# Substitutions in a nanobody against a bacterial TlpA family protein disulfide reductase

Target, a bacterial TlpA family protein disulfide reductase: MRPMKKILALALVTFALSGTPAQKRSSLFQLPALDGRTVDLTRYRGQVVVLSFGATWCPPCREELPVLQRVADQYAGRPVAFFWVSIDDPEVSNDQLRQFVSRLGVRLPVLRDPEARILQEFKTEGVPALLILDRQGAPIGPPHVGFADPESYVNELTKTLEAMLKP

Starting nanobody, numbered sequentially along the chain: EVQLAESGGGLVEPGGSLRLSCAASGRTSNVIIYGWGRQAPGKQRELVATIYDSGNIYYVDSVKGRFTISRDNAKNTVYLQMNSLKPEDTAVYYCNAHYKYSPDAYRISWGQGTQVTVSS

Co-folded model of the target and the binder:
């Protein structure tokens, strides 16, 4: 009796690996704060991060900010960090940005991205824009652009945050 | 929607001049800011100059005194006059516009870019 050896030719499938998106994004999420320090948003792992992008020249951005502050107040003491990211060019000074948010009753930390590099990375071409990072620092989707209705805004953001905070 | 088309790029020797043009079309009456950015190979895009509908102007320090932004509202055209060009000005130059898209949102449009090369 001859043993029949079936040799199965295994096709070798090679996958080319590109550079990792997480390494490219670590420098992207290092933004200057109004006090001159650099904030590294990737160091907020363990927290959900909410980034609202806007500008002082943007009326719907101005209307969003007090509503966003209200949501931030509801999440005080919970693992959620809220930031406003100004895309204003440097002609708008840090003191002007402080006054702008203060007049709106907004106490969120303010960061600057005058090149709009984060929005460009996500192919987002409008403001106001809302980007949410999960507790691992990963974006949960493309930024949401626009601010129409305060109640819909609060309801959708709250629903998203509660879902992301569940164990 | 606002569409932007750049022109006037090219090859020039150090110390030379170029004038870039950006023709805007579409909903141009909604534009509140025009600007120029540039991206050199292997670098991030940087701001160059901005002109507001108020007439206020901003320049990045590296071009101040050498570059002049202006606009012609009748032609819906924005210009960048670049004088005393240096090799470090070599980049693709992009026009941009910020405009009211809806009551709820403002948008940013970018052109396709025009190459400027400064070399001997």

Every structure and outcome described here was predicted by computation, and none was measured.

## Design 1: T50->L

T50, in the nanobody's CDR2, only grazed D89 in a loop of the target. Replacing it with leucine brought a large predicted loss, and the starting sequence remained the template.

The variant had no reliable binding pose, so its contacts could not be read. A small hydroxyl-bearing residue suits the neighborhood of a carboxylate, and the larger, nonpolar leucine may have crowded D89 or shielded it from water.

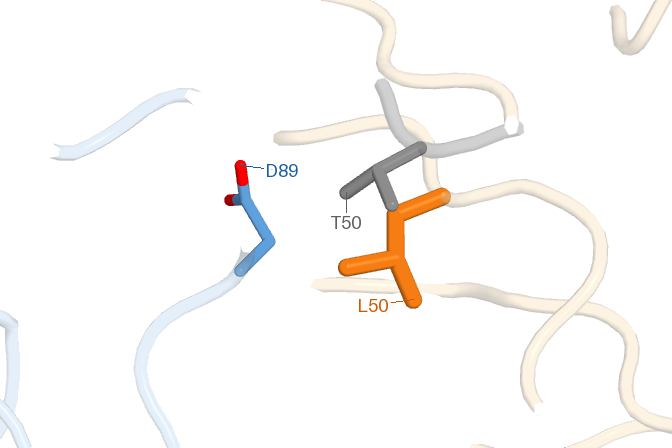
T50->L beside the target's D89, with the old side chain gray, the new one orange and target residues blue. The close-ups each come from a single predicted structure, whose polar contacts are dashed; some don't hold up in repeat predictions, and the text doesn't count them.

## Design 2: D104->N + R107->K

In CDR3, D104 made a backbone-to-backbone hydrogen bond with the target's F147 and packed against F147 and A148, while R107 brushed the target's E125 and G126. The pair gave a predicted gain and became the template.

N104 kept the aspartate's contacts, K107 packed against E125, and the nanobody's W110 gained contact with the target's Q120. A neutral amide may be easier to place against nonpolar residues than a carboxylate, and lysine may have fitted better beside the glutamate. Neither substitution was tested alone.

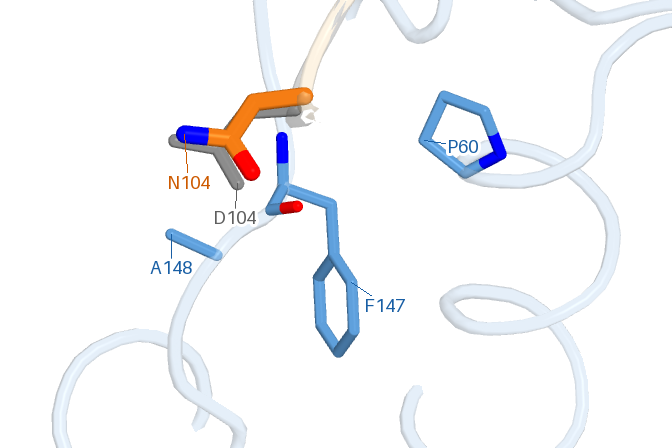
D104->N with the target's P60, F147 and A148.

## Design 3: I33->L + Y58->K + Y106->W + I108->L

I33 in CDR1 rested on the target's W57, and Y58 in CDR2 on its D89, P90 and E91. In CDR3, Y106 packed against the target's W57, P59 and P60 and hydrogen-bonded to V127, backbone to backbone, as I108 did to E125. The result was a large predicted loss, leaving design 2 as the template.

No dependable pose emerged. Even an isoleucine-to-leucine exchange moves a branch point and can disturb packing, but with so much changed at once the cause could not be located.

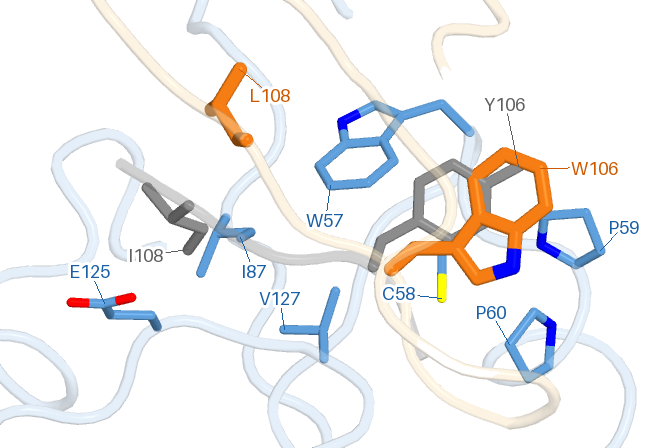
Y106->W and I108->L with the target's W57, C58, P59, P60, I87, E125 and V127.

## Design 4: I33->V + Y106->H

Both of the original nanobody residues touched the target's W57, with Y106 also covering P59 and P60. A large predicted loss followed, and neither substitution was kept.

The complex could not be modelled with confidence. Valine is shorter than isoleucine, and histidine is smaller and more polar than tyrosine, so together they may have left this hydrophobic patch poorly covered.

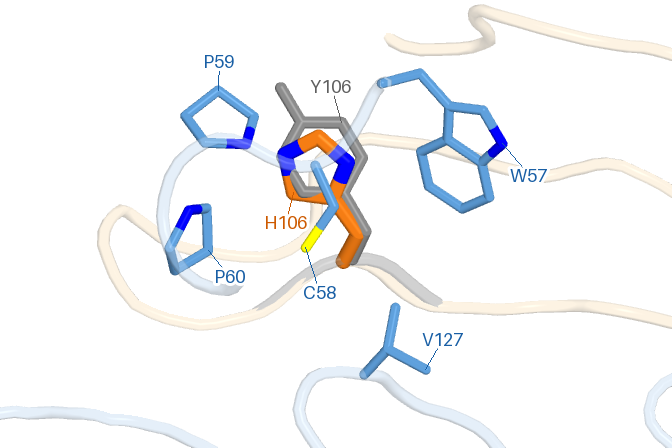
Y106->H with the target's W57, C58, P59, P60 and V127.

## Design 5: N104->Y + K107->G

The nanobody's N104 lay against the target's F147 and A148, bonded to the F147 backbone, and K107 lay against E125. This combination produced a large predicted loss and was dropped.

There was no trustworthy pose to inspect. Tyrosine may have been too bulky at 104, while glycine removed a positive charge beside E125 and could have loosened a stretch of CDR3 that bound through its backbone.

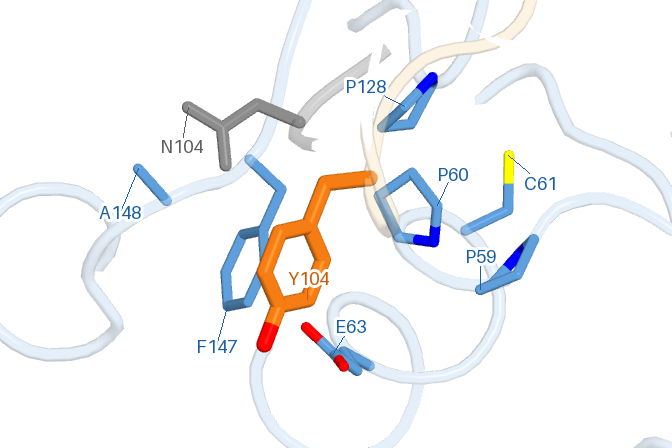
N104->Y, laid onto the template's pose, with the target's P59, P60, C61, E63, P128, F147 and A148.

## Design 6: Y58->K + Y106->D

The nanobody's Y58 covered the target's D89 to E91, and its Y106 covered W57, P59 and P60. Exchanging both rings for charged side chains led to a large predicted loss, so the template stood.

No convincing pose was found. Lysine might seem a match for the acidic loop, but it offers no flat face to P90, and aspartate would bring a charge to a nonpolar surface. Either could have contributed.

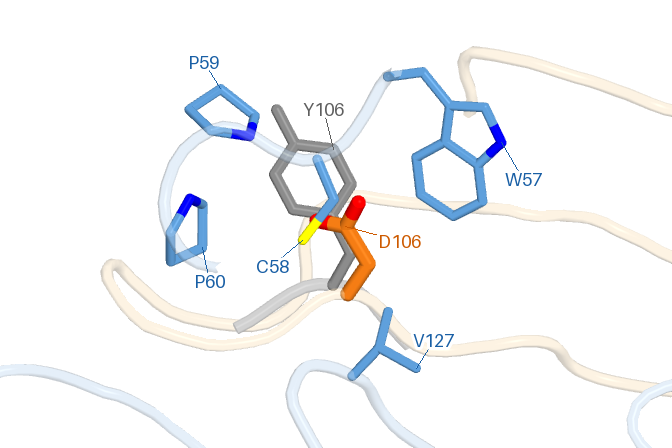
Y106->D, laid onto the template's pose, with the target's W57, C58, P59, P60 and V127.

## Design 7: Y52->L + K107->R

Y52 in CDR2 hydrogen-bonded to the target's D89 and packed against it, and K107 in CDR3 touched E125. The predicted loss was large, and design 2 stayed in place.

The variant lacked a reliable pose. Leucine cannot supply the hydroxyl that tyrosine offers a carboxylate, which is a plausible cause, and arginine at 107 had been compatible with the starting pose. Still, the two substitutions were not separated here.

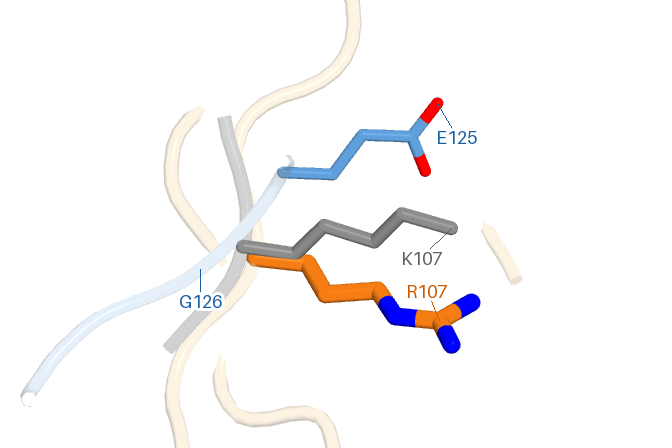
K107->R with the target's E125 and G126.

## Design 8: Y106->S

This substitution removed the CDR3 ring that lay on the target's W57, P59 and P60, at a position also bonded to the V127 backbone. It gave a predicted loss, though a less severe one than the earlier losses, and was not carried forward.

S106 kept the backbone bond and touched W57 and C58, but no longer reached either proline. Elsewhere, the nanobody's Q44 gained a hydrogen bond to the target's R117, and W110 lost contact with Q120. The backbone pairing thus survived without the ring, whose likely contribution was to cover the prolines.

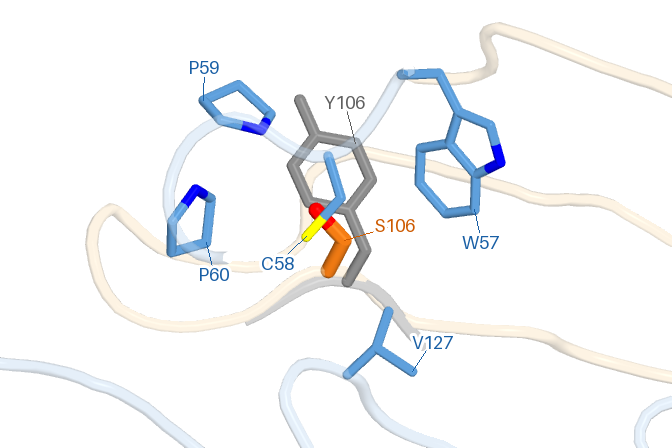
Y106->S with the target's W57, C58, P59, P60 and V127.

## Design 9: N56->S + Y106->W

N56 in CDR2 made only marginal contact with the target's E91, whereas Y106 was well seated on W57, P59 and P60. Together the substitutions caused a large predicted loss, and the template was unchanged.

No pose could be assigned with confidence. Tryptophan at 106 had also featured in design 3, so its larger ring may fit poorly, but it was never tested alone and an effect of S56 could not be excluded.

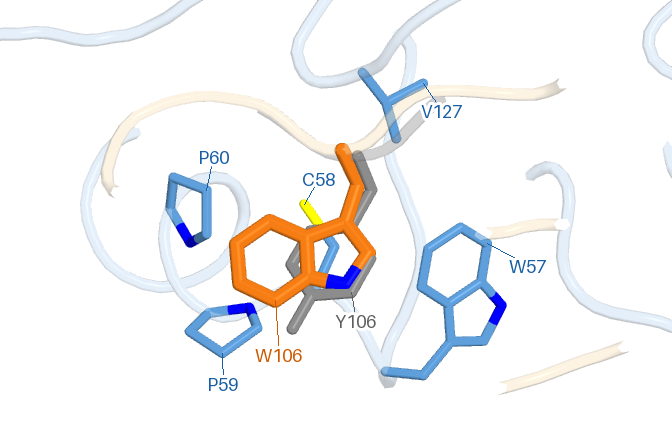
Y106->W with the target's W57, C58, P59, P60 and V127.

## Design 10: H98->Q + A105->P

In CDR3, H98 packed against the target's W57, and A105 lightly touched its P60, V127, P128, V145 and G146. The outcome was a large predicted loss, and both substitutions were discarded.

Again the modelling gave no dependable complex. Proline restricts the backbone and could have distorted CDR3 between the residues bonded to F147 and V127. Glutamine may also have been a poor partner for the tryptophan.

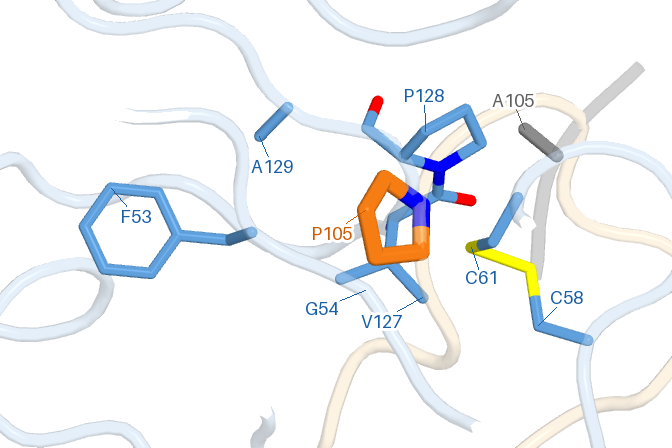
A105->P, laid onto the template's pose, with the target's F53, G54, C58, C61, V127, P128 and A129.

## Design 11: H98->I

The nanobody's H98 presented a polar ring to the target's W57. Isoleucine in its place yielded a predicted gain, and this design became the template.

I98 still packed against W57, as did the nanobody's I32 and I33, and probably made a more uniformly hydrophobic seat for the indole. Q44 gained a hydrogen bond to the target's R117 and W110 lost contact with Q120, but the same shifts had accompanied the loss in design 8 and were unlikely to explain the gain.

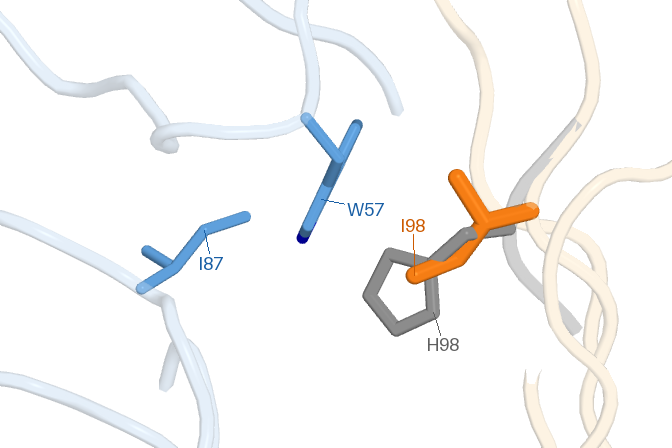
H98->I with the target's W57 and I87.

## Design 12: I32->V + Y58->L + N104->T + Y106->V

The nanobody's I32 touched the target's W57, Y58 touched D89 to E91, N104 touched F147 and A148, and Y106 touched W57, P59 and P60. These substitutions amounted to a large predicted loss, so design 11 remained the template.

No reliable pose was obtained. Packing surface was trimmed in several places, and beta-branched residues entered two backbone-bonded positions of CDR3, but no single substitution could be blamed.

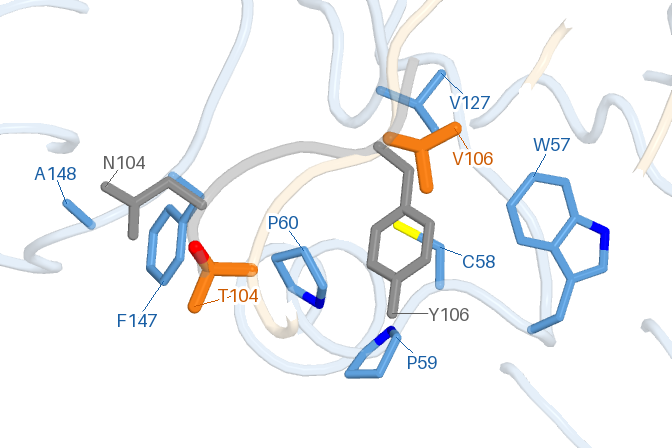
Y106->V and N104->T with the target's W57, C58, P59, P60, V127, F147 and A148.

## Design 13: I33->F + Y52->H + N104->Y + I108->N

Here the nanobody's I33 had packed on the target's W57, Y52 had hydrogen-bonded to D89, and N104 and I108 had paired with the backbones of F147 and E125. A large predicted loss resulted, and nothing was retained.

Without a credible pose, the reason stayed uncertain. The rings at 33 and 104 may have crowded the interface, histidine may have fallen short of D89, and asparagine made position 108 polar.

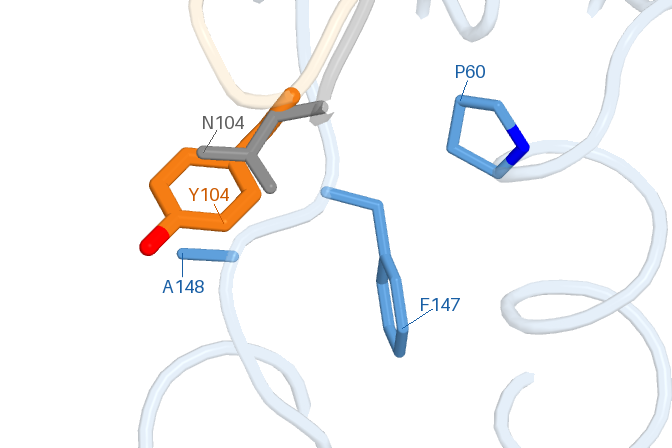
N104->Y with the target's P60, F147 and A148.

## Design 14: S54->D + Y58->W + K100->P + A105->V

S54 in CDR2 and K100 in CDR3 had no persistent contact with the target. Y58 packed against the target's D89, P90 and E91, and A105 only skimmed the surface around G126 to P128, V145 and G146. The set delivered a predicted gain and became the template.

V105 packed against the target's G126 and V145, while W58 kept P90 and E91 but left D89. The nanobody's Y106 now also touched C58, and K107 formed a salt bridge with E125. D54 and P100 still had no steady target contact. Valine may have filled spare room, and proline may have stiffened CDR3, but the gain belonged to the set.

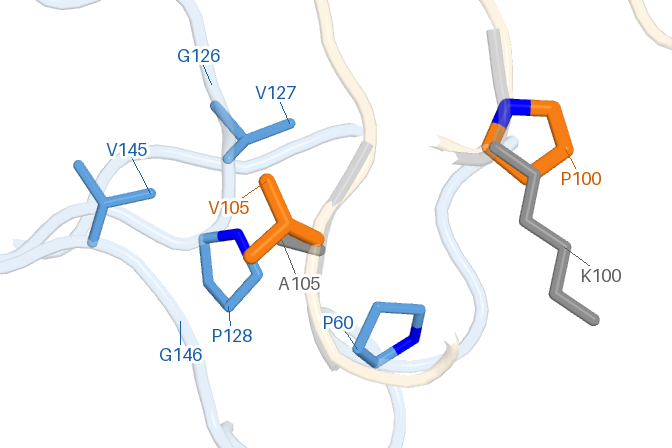
A105->V and K100->P with the target's P60, G126, V127, P128, V145 and G146.

## Design 15: W58->Y

The nanobody's W58, lying on the target's P90 and E91, was returned to tyrosine. The prediction was essentially unchanged, and the template kept its tryptophan.

Y58 regained contact with D89 while holding P90 and E91. Either ring seemed adequate, which suggested that the gain in design 14 came from among its other substitutions.

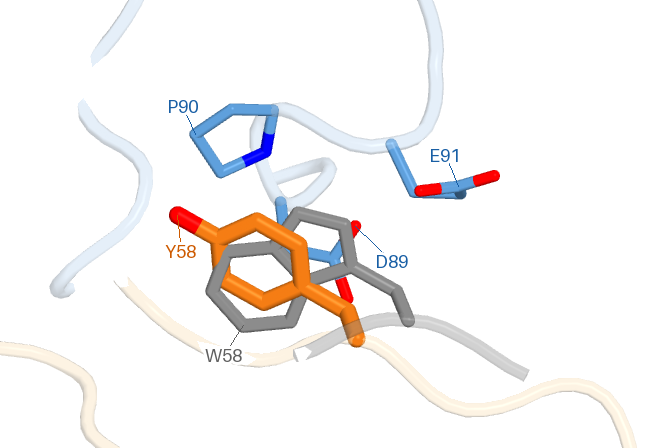
W58->Y with the target's D89, P90 and E91.

## The final design

Design 14 was the best overall, with a confidently modelled interface and a large predicted gain over the start. It carried S54->D + Y58->W + H98->I + K100->P + D104->N + A105->V + R107->K.

Final nanobody: EVQLAESGGGLVEPGGSLRLSCAASGRTSNVIIYGWGRQAPGKQRELVATIYDDGNIWYVDSVKGRFTISRDNAKNTVYLQMNSLKPEDTAVYYCNAIYPYSPNVYKISWGQGTQVTVSS

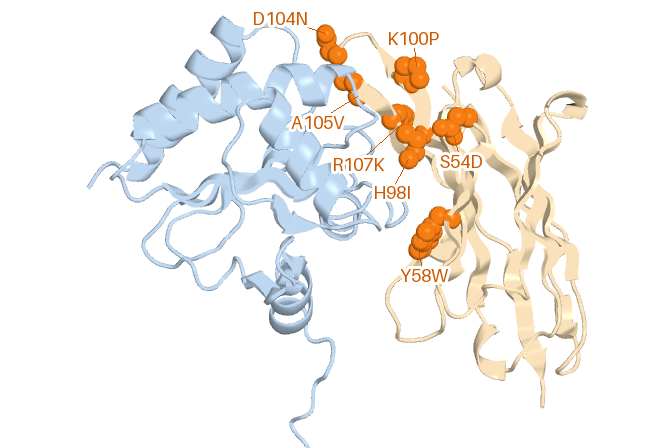
The whole final complex, with the target pale blue, the nanobody pale orange and side chains that differ from the start as orange spheres.

## What this target wants from a binder

The predictions favored hydrophobic cover for the target's W57, supplied by the nanobody's I32, I33 and I98, with Y106 extending over C58, P59 and P60. Single substitutions supported isoleucine over histidine at 98 and tyrosine over serine at 106.

They also favored a CDR3 whose backbone paired with the target's F147, V127 and E125 through positions 104, 106 and 108, with I108 packing on I87. Neutral N104, compact hydrophobic V105 and positively charged K107 suited this arrangement, although each arrived with other substitutions.

At the target's D89 to E91 loop, the preferred design offered hydrogen bonds to D89 from T50 and Y52, and an aromatic ring at 58, where tyrosine and tryptophan did about equally well. Framework residues Q44, R45 and L47, never varied, held the target's D89, P114, E115, R117 and Q120. The nanobody's E1 remained close to the like-charged E125, a possible liability that went untested.

The predictions argued most directly against leucine at 50 and serine at 106. With less certainty, because the substitutions came in groups, they also disfavored other replacements of Y106, changes to I32, I33, Y52 or I108, a nonaromatic residue at 58, tyrosine at 104, proline at 105 and glycine at 107.